# Substitutions in a minibinder against an HPF/RaiA family protein

The surface covered by the binder was rich in arginine, combining a stretch of β-sheet with neighbouring loops that offered nonpolar side chains and exposed backbone. It belonged to an HPF/RaiA family ribosome-associated protein from Actinomycetota. All structures and binding effects described here were computed, and none was measured.

Target sequence: MAWTVTVRVGSRVERERFDDLALALEAIEARGRELERTGPRETVNLRVRRFDPAQQVVARIELSGPERFIANVNGGVDVRGDGAVEAFEGRVRRRVIEQRKGESAYAALRRALSPG

Starting 92-residue minibinder: MTLEEFLQEVKETLRRKLYEKAREVLKKNPNASLKKVDEEVYDKGWEIYNNFFKKAMGLGNEFVFNLNETVDRYGGEVLAKILKEVDELQKQ

Computed backbone of the complex, before any changes:
Amino acid sequence: MAWTVTVRVGSRVERERFDDLALALEAIEARGRELERTGPRETVNLRVRRFDPAQQVVARIELSGPERFIANVNGGVDVRGDGAVEAFEGRVRRRVIEQRKGESAYAALRRALSPG
Amino acid sequence: MTLEEFLQEVKETLRRKLYEKAREVLKKNPNASLKKVDEEVYDKGWEIYNNFFKKAMGLGNEFVFNLNETVDRYGGEVLAKILKEVDELQKQ
């Protein structure tokens, strides 16, 4: 019933609730793909001669839920300055989810967070 | 400035500002849920990361890489402590 997706881009933070995990994961992918196209390139390349944009976390899209349980499922994706996307699991102790060959970060996230 | 000096400033700021934010949240709403405290304090952590990232860009890639590692690990440890303390406080 209550899955929260939090989108962090620069100073902006947005939250949206979803009825189930599949809808939340679809929203994460849709928003992440949008950010791959627009956010990183506009924020990354302007002023720093020794800066590697692959090291910048431009946006973080997080999933938490379900709200009714003490033990929450947490995960998400980071969008890097070069447009790369990296999936992670956890909130306080984040662990990078290793992508399989040919697997997108979003597919890796679905794989890691799916029951069972 | 050395990498060590930079990272100590990052850690000190995280420790100080995250606790400050938690206290601020509870002052405004003493019955704030752990979820609300978590969200607000994490948002402050993200703000701190972005501010230090701007400085680290000017210092070099080594600073940026170590900033990422420090915020993830040390920031996470501070947040975990804050949530535990708030939980214990609200059960009294």
């Amino acid at each position: 019933m209550a899955w929260t997706v939090t989108v962090r881009v620069g100073s902006r933070v947005e939250r949206e609730r979803f009825d189930d995990l599949a809808l939340a994961l679809e929203a994460i992918e849709a928003r992440g793909r949008e950010l791959e196209r627009t956010g990183p390139r506009e924020t990354v390349n302007l002023r720093v001669r020794r800066f590697d944009p692959a090291q910048q976390v431009v946006a973080r899209i997080e999933l938490s839920g379900p709200e009714r349980f003490i033990a929450n499922v947490n995960g998400g994706v980071d969008v890097r300055g070069d447009g790369a996307v990296e999936a992670f699991e956890g909130r306080v102790r984040r662990r990078v989810i290793e992508q399989r060959k040919g697997e997108s970060a979003y597919a890796a996230l679905r794989r890691a967070l799916s029951p069972g | 400035m050395t990498l060590e000096e930079f990272l100590q400033e990052v850690k000190e700021t995280l420790r100080r500002k995250l606790y400050e934010k938690a206290r601020e949240v509870l002052k405004k709403n003493p019955n704030a849920s752990l979820k609300k405290v978590d969200e607000e304090v994490y948002d402050k952590g993200w703000e701190i990361y972005n501010n230090f990232f701007k400085k680290a860009m000017g210092l070099g890639n080594e600073f940026v890489f170590n900033l990422n590692e420090t915020v993830d690990r040390y920031g996470g440890e501070v947040l975990a402590k804050i949530l535990k303390e708030v939980d214990e406080l609200q059960k009294q």

The binder met the target through its second and third helices. Binder Asp38, Glu39, Asp43 and Asp72 formed salt bridges with target arginines, while binder Tyr42, Trp46, Tyr49, Phe53 and Met57 lay against the target along helix 2. Each mutant was made from the best design so far and compared with it.

(1) The sequence containing Y49F was predicted to bind more loosely than the starting design. Binder Tyr49, in helix 2, had rested against target Val57 and hydrogen-bonded to its backbone. Phenylalanine keeps the ring but lacks the hydroxyl, which suggested that this group helped here. The mutant could not be placed reliably, so its contacts were unknown.

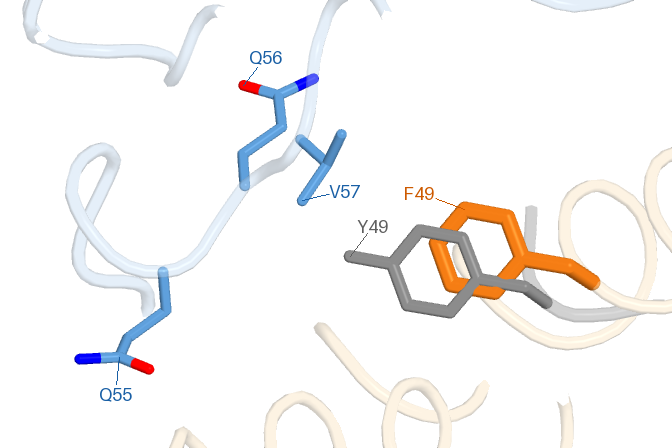
Y49F beside target Gln55, Gln56 and Val57, with the old side chain in gray, the new one in orange and target residues in blue. Each close-up shows one of several predicted models, with close polar atoms joined by dashes; the description keeps to bonds found in a majority of the models.

(2) N50M yielded a binder expected to grip the target more firmly, and was carried forward. In helix 2, Asn50 had only grazed target Gly10, whereas methionine packed against it. A flexible nonpolar side chain may suit the backbone that glycine leaves exposed. The gain came although binder Asp43 and Trp46 lost contact with target Val13 and Ala59, respectively, and binder Tyr49 lost its hydrogen bond, which was evidently not indispensable.

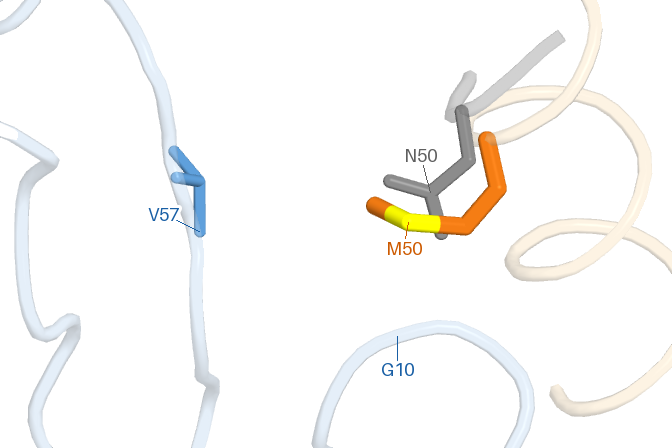
N50M with target Gly10 and Val57.

(3) Predicted binding after E77D was greatly reduced. Glu77, in binder helix 3, had formed a salt bridge with target Arg93, and no dependable binding geometry emerged for the mutant. Aspartate keeps the charge but is one methylene shorter, so insufficient reach was a plausible cause.

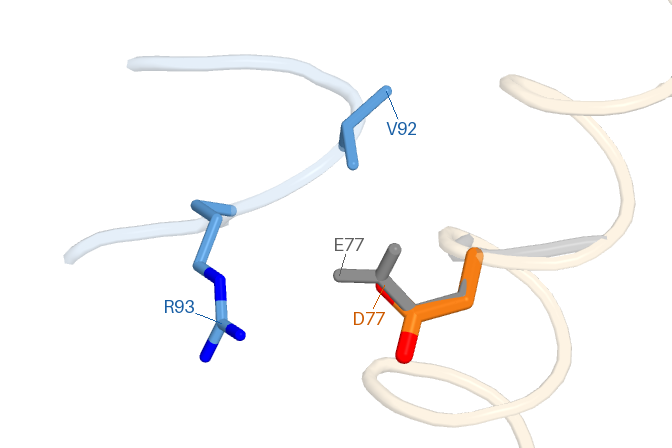
E77D, superimposed on the earlier design's pose, with target Val92 and Arg93.

(4) The G58L mutant was expected to bind less tightly than the best design so far. Gly58, in binder helix 2, had made no persistent contact, and leucine only brushed target Val48. Elsewhere, binder Leu34 gained packing against target Ile70, while binder Asp38 lost its packing against target Arg91. The added bulk may have shifted how the helix sat.

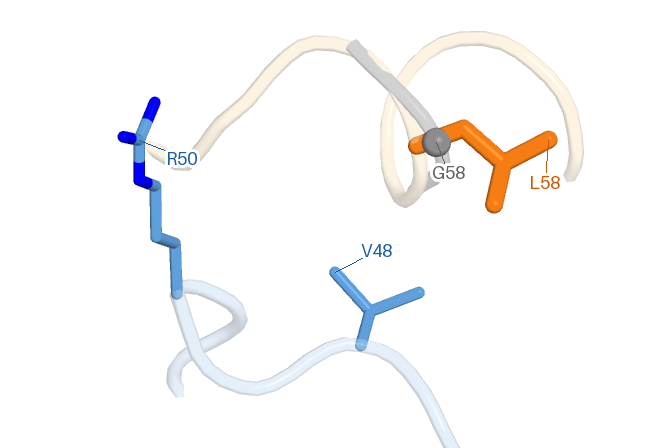
G58L with target Val48 and Arg50.

(5) The sequence containing L34A bound with about the same computed tightness, and was not kept. Neither leucine nor alanine at this helix 2 position touched the target consistently, which fitted the indifference to side-chain size.

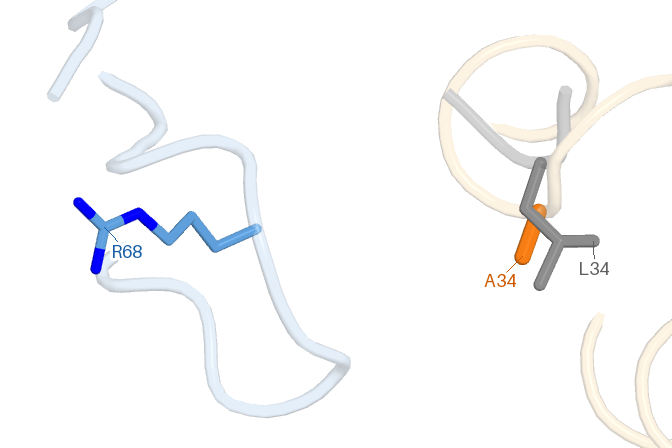
L34A with target Arg68.

(6) E77L gave a binder predicted to hold the target less firmly. The helix 3 salt bridge to target Arg93 was exchanged for nonpolar contact with target Val92. Together with E77D, this suggested that glutamate's charge and length both mattered, with leucine's packing perhaps offering partial compensation.

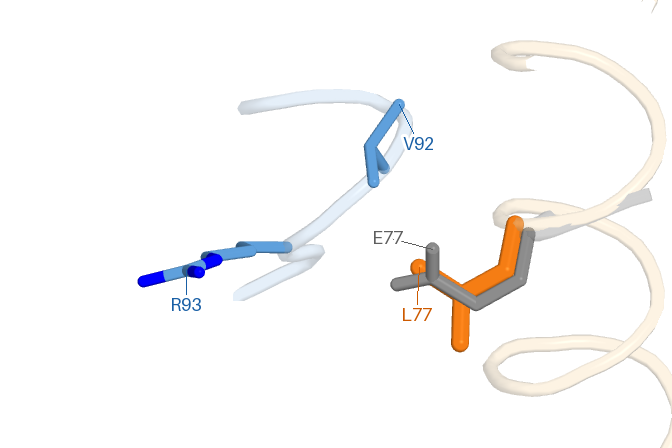
E77L with target Val92 and Arg93.

(7) Modelled binding after M57F fell sharply. Binder Met57, in helix 2, had lain against target Phe51, and the mutant had no trustworthy placement. A rigid aromatic ring may not have fitted the space that flexible methionine occupied.

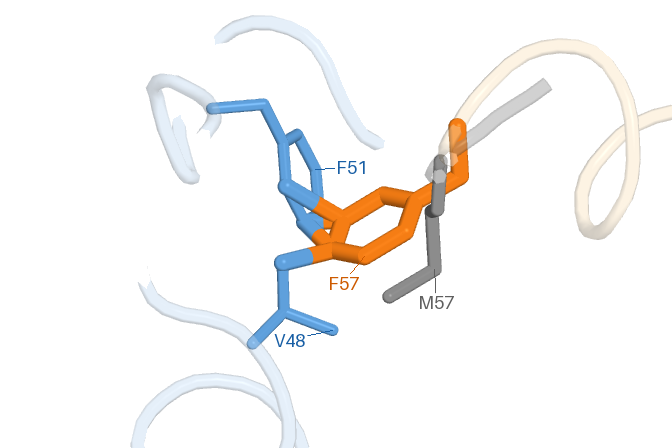
M57F with target Val48 and Phe51.

(8) The Y42S mutant was predicted to bind more tightly and, carrying N50M as well, became the best design so far. In helix 2, Tyr42 had packed against target Arg8, Glu62 and Arg91 and hydrogen-bonded to target Arg60, Glu62 and Arg94. Serine made only a hydrogen bond to target Arg91, against which binder Asp38 no longer packed. These contacts did not explain the gain, although a small polar residue might leave the crowded charged side chains better hydrated.

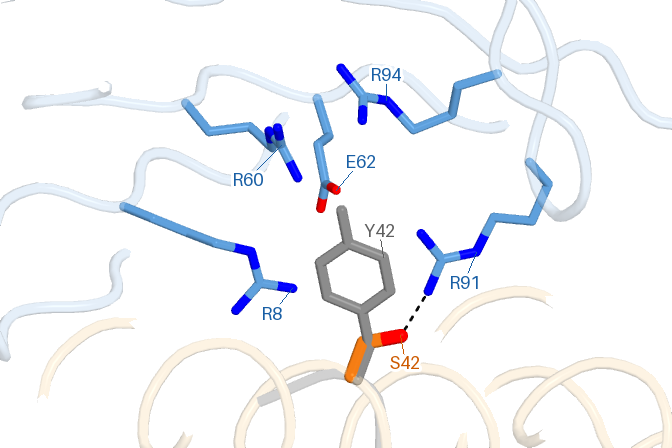
Y42S with target Arg8, Arg60, Glu62, Arg91 and Arg94.

(9) The sequence containing D38S showed essentially unchanged predicted affinity, and was set aside. Helix 2 traded a salt bridge with target Arg91 for glancing contact with target Ala71 and Asn72, and binder Ser42 lost its hydrogen bond to the same arginine. Those polar links therefore seemed to add little net benefit.

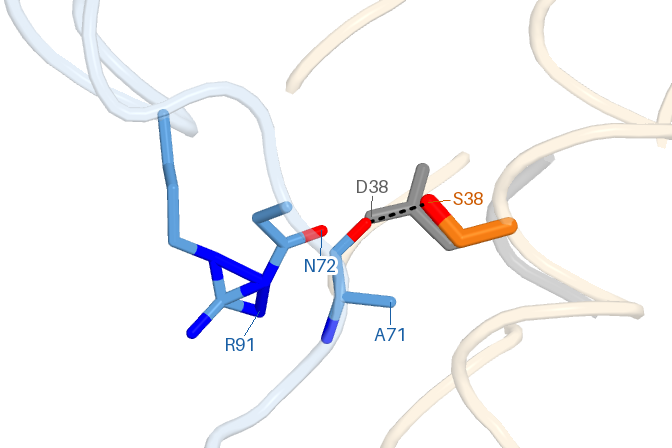
D38S with target Ala71, Asn72 and Arg91.

(10) F65K produced a binder expected to grip about as firmly, and was not retained. Phenylalanine and lysine at this helix 3 position both merely skimmed target Gln55, consistent with a tolerant site at the rim. A new hydrogen bond from the backbone of binder Gly58 to target Arg50 brought no evident advantage.

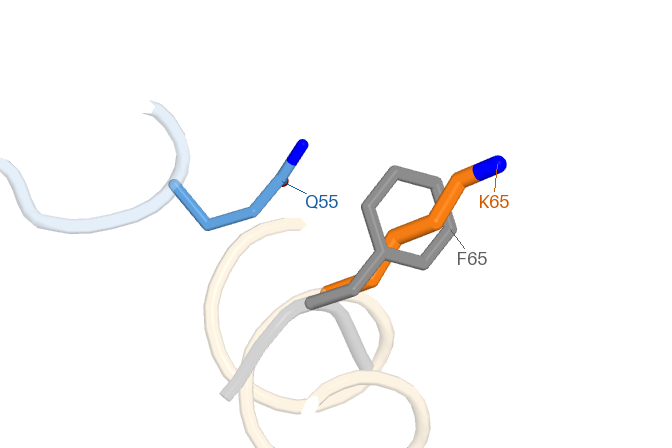
F65K with target Gln55.

(11) Computed binding after N61E was reduced. Binder Asn61, in helix 3, had hydrogen-bonded to the backbone of target Arg50 and Asp52 while nestling against Phe51 and Asp52 in that loop. Glutamate instead touched and hydrogen-bonded to target Gln55. Being longer, and unable to donate a side-chain hydrogen bond, it probably matched the loop backbone less well.

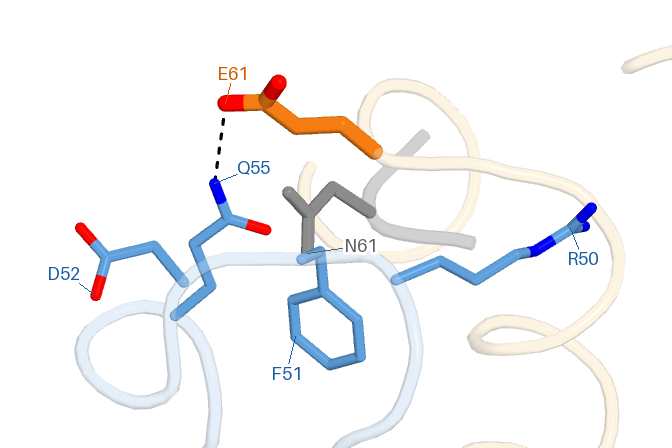
N61E with target Arg50, Phe51, Asp52 and Gln55.

(12) The D38E mutant was expected to bind about as well as the best design so far, which remained N50M/Y42S. The longer acid preserved the salt bridge from helix 2 to target Arg91, and binder Met57 gained contact with target Val48. As with D38S, the position appeared permissive.

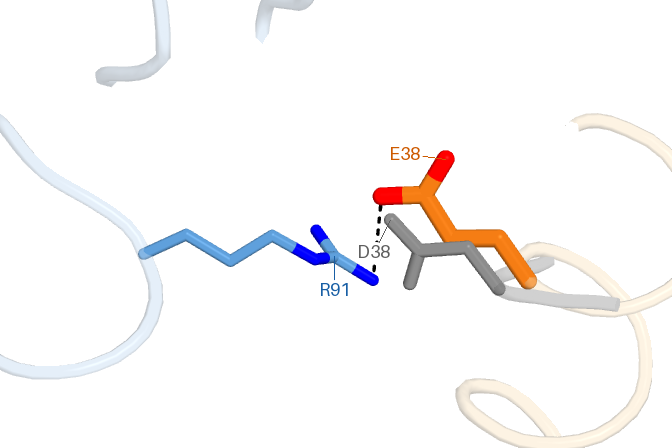
D38E with target Arg91.

(13) The sequence containing N61Y was modelled as binding more loosely. Tyrosine in helix 3 lay against target Arg50, Asp52 and Gln55 but lacked asparagine's hydrogen bonds to the loop backbone. Both replacements at this position lost those bonds, suggesting that they were worth more than the contacts gained.

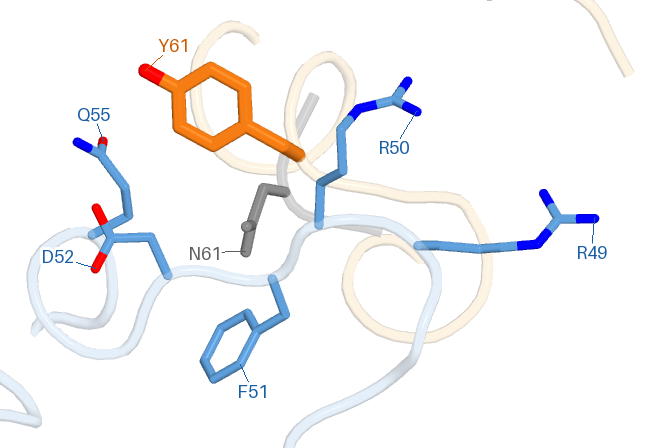
N61Y with target Arg49, Arg50, Phe51, Asp52 and Gln55.

(14) D43Q yielded a binder with a far weaker predicted grip. Asp43, in binder helix 2, had formed salt bridges with both Arg8 and Arg15 on the target's strands. The mutant's position on the target was uncertain, but a neutral amide cannot offset the two positive charges, which may account for the loss.

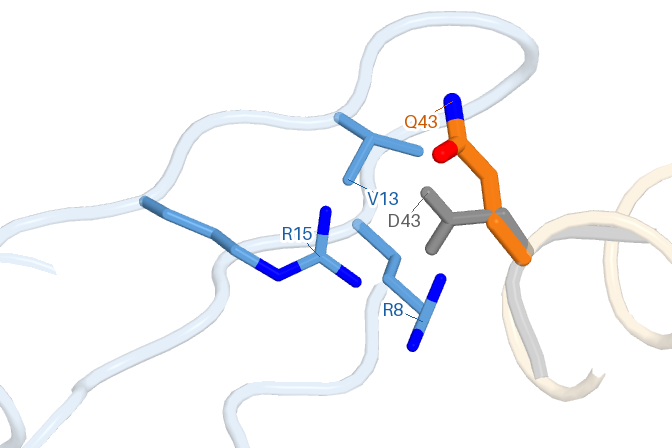
D43Q, superimposed on the earlier design's pose, with target Arg8, Val13 and Arg15.

(15) Predicted binding after M50D dropped steeply. Methionine in helix 2 had covered target Gly10, and the mutant gave no reliable complex. Aspartate is shorter and costly to remove from water. With N50M, this pointed to a preference for nonpolar contact here, despite the target's many arginines.

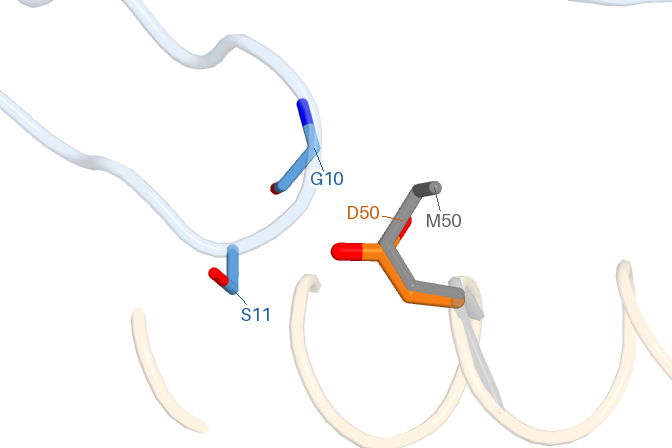
M50D, superimposed on the earlier design's pose, with target Gly10 and Ser11.

(16) The M57I mutant was predicted to bind about as well as the best design so far, and was not adopted. Methionine in helix 2 had contacted target Val44 and Phe51. Isoleucine kept only the latter, while binder Leu34 gained contact with target Ile70. The site thus seemed to accept a branched aliphatic residue more readily than phenylalanine.

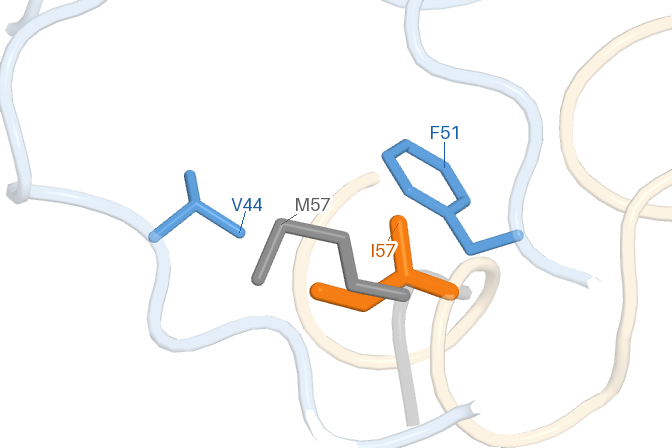
M57I with target Val44 and Phe51.

(17) The sequence containing F53Q was computed to bind more tightly, and was kept. Phe53, in binder helix 2, had packed against target Phe51 and Gln56. Glutamine retained the Gln56 contact and added a hydrogen bond to the backbone of target Val57. Binder Met57 also reached target Gln56, while binder Asp72 lost its salt bridge to target Arg60. Satisfying an exposed backbone group may have outweighed the lost contacts.

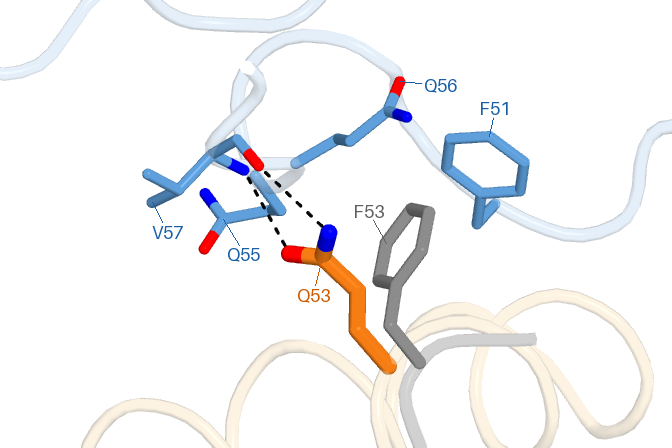
F53Q with target Phe51, Gln55, Gln56 and Val57.

The best design overall was Y42S/N50M/F53Q. Its predicted binding was far better than that of the start, and its interface was modelled with confidence.

Final sequence: MTLEEFLQEVKETLRRKLYEKAREVLKKNPNASLKKVDEEVSDKGWEIYMNFQKKAMGLGNEFVFNLNETVDRYGGEVLAKILKEVDELQKQ

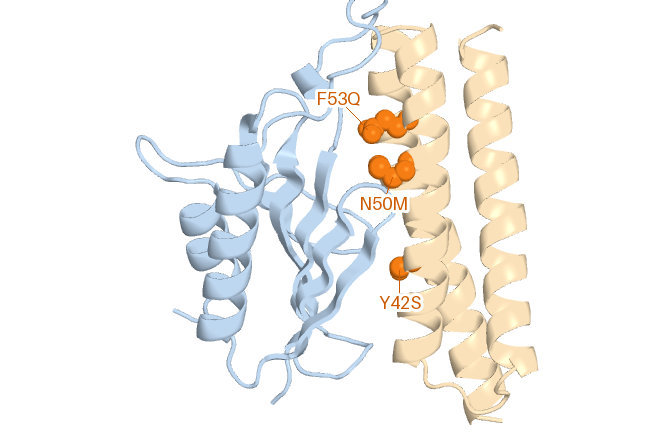
The final complex, with the target in pale blue, the binder in pale orange and the Y42S/N50M/F53Q side chains as orange spheres.

The predictions favored acids placed to reach particular arginines: binder Asp43 for target Arg8 and Arg15, and binder Glu77 for target Arg93. They favored amides facing exposed backbone, with binder Gln53 at target Val57 and binder Asn61 at the target's Arg50–Asp52 loop. Along binder helix 2, they preferred a small serine at 42, tyrosine at 49, methionine or isoleucine at 57, and methionine at 50, although its packing against target Gly10 was not among the final contacts. Binder Glu39, Trp46, Asn68 and Asp72 also took part in the final interface but were never varied, whereas binder positions 34, 38 and 65 tolerated the substitutions tried.

The binder changes to avoid, according to the predictions, were neutralizing Asp43, shortening or neutralizing Glu77, removing the hydroxyl of Tyr49, introducing an acid at 50 or 61, placing an aromatic ring at 57 or 61, and adding bulk at Gly58.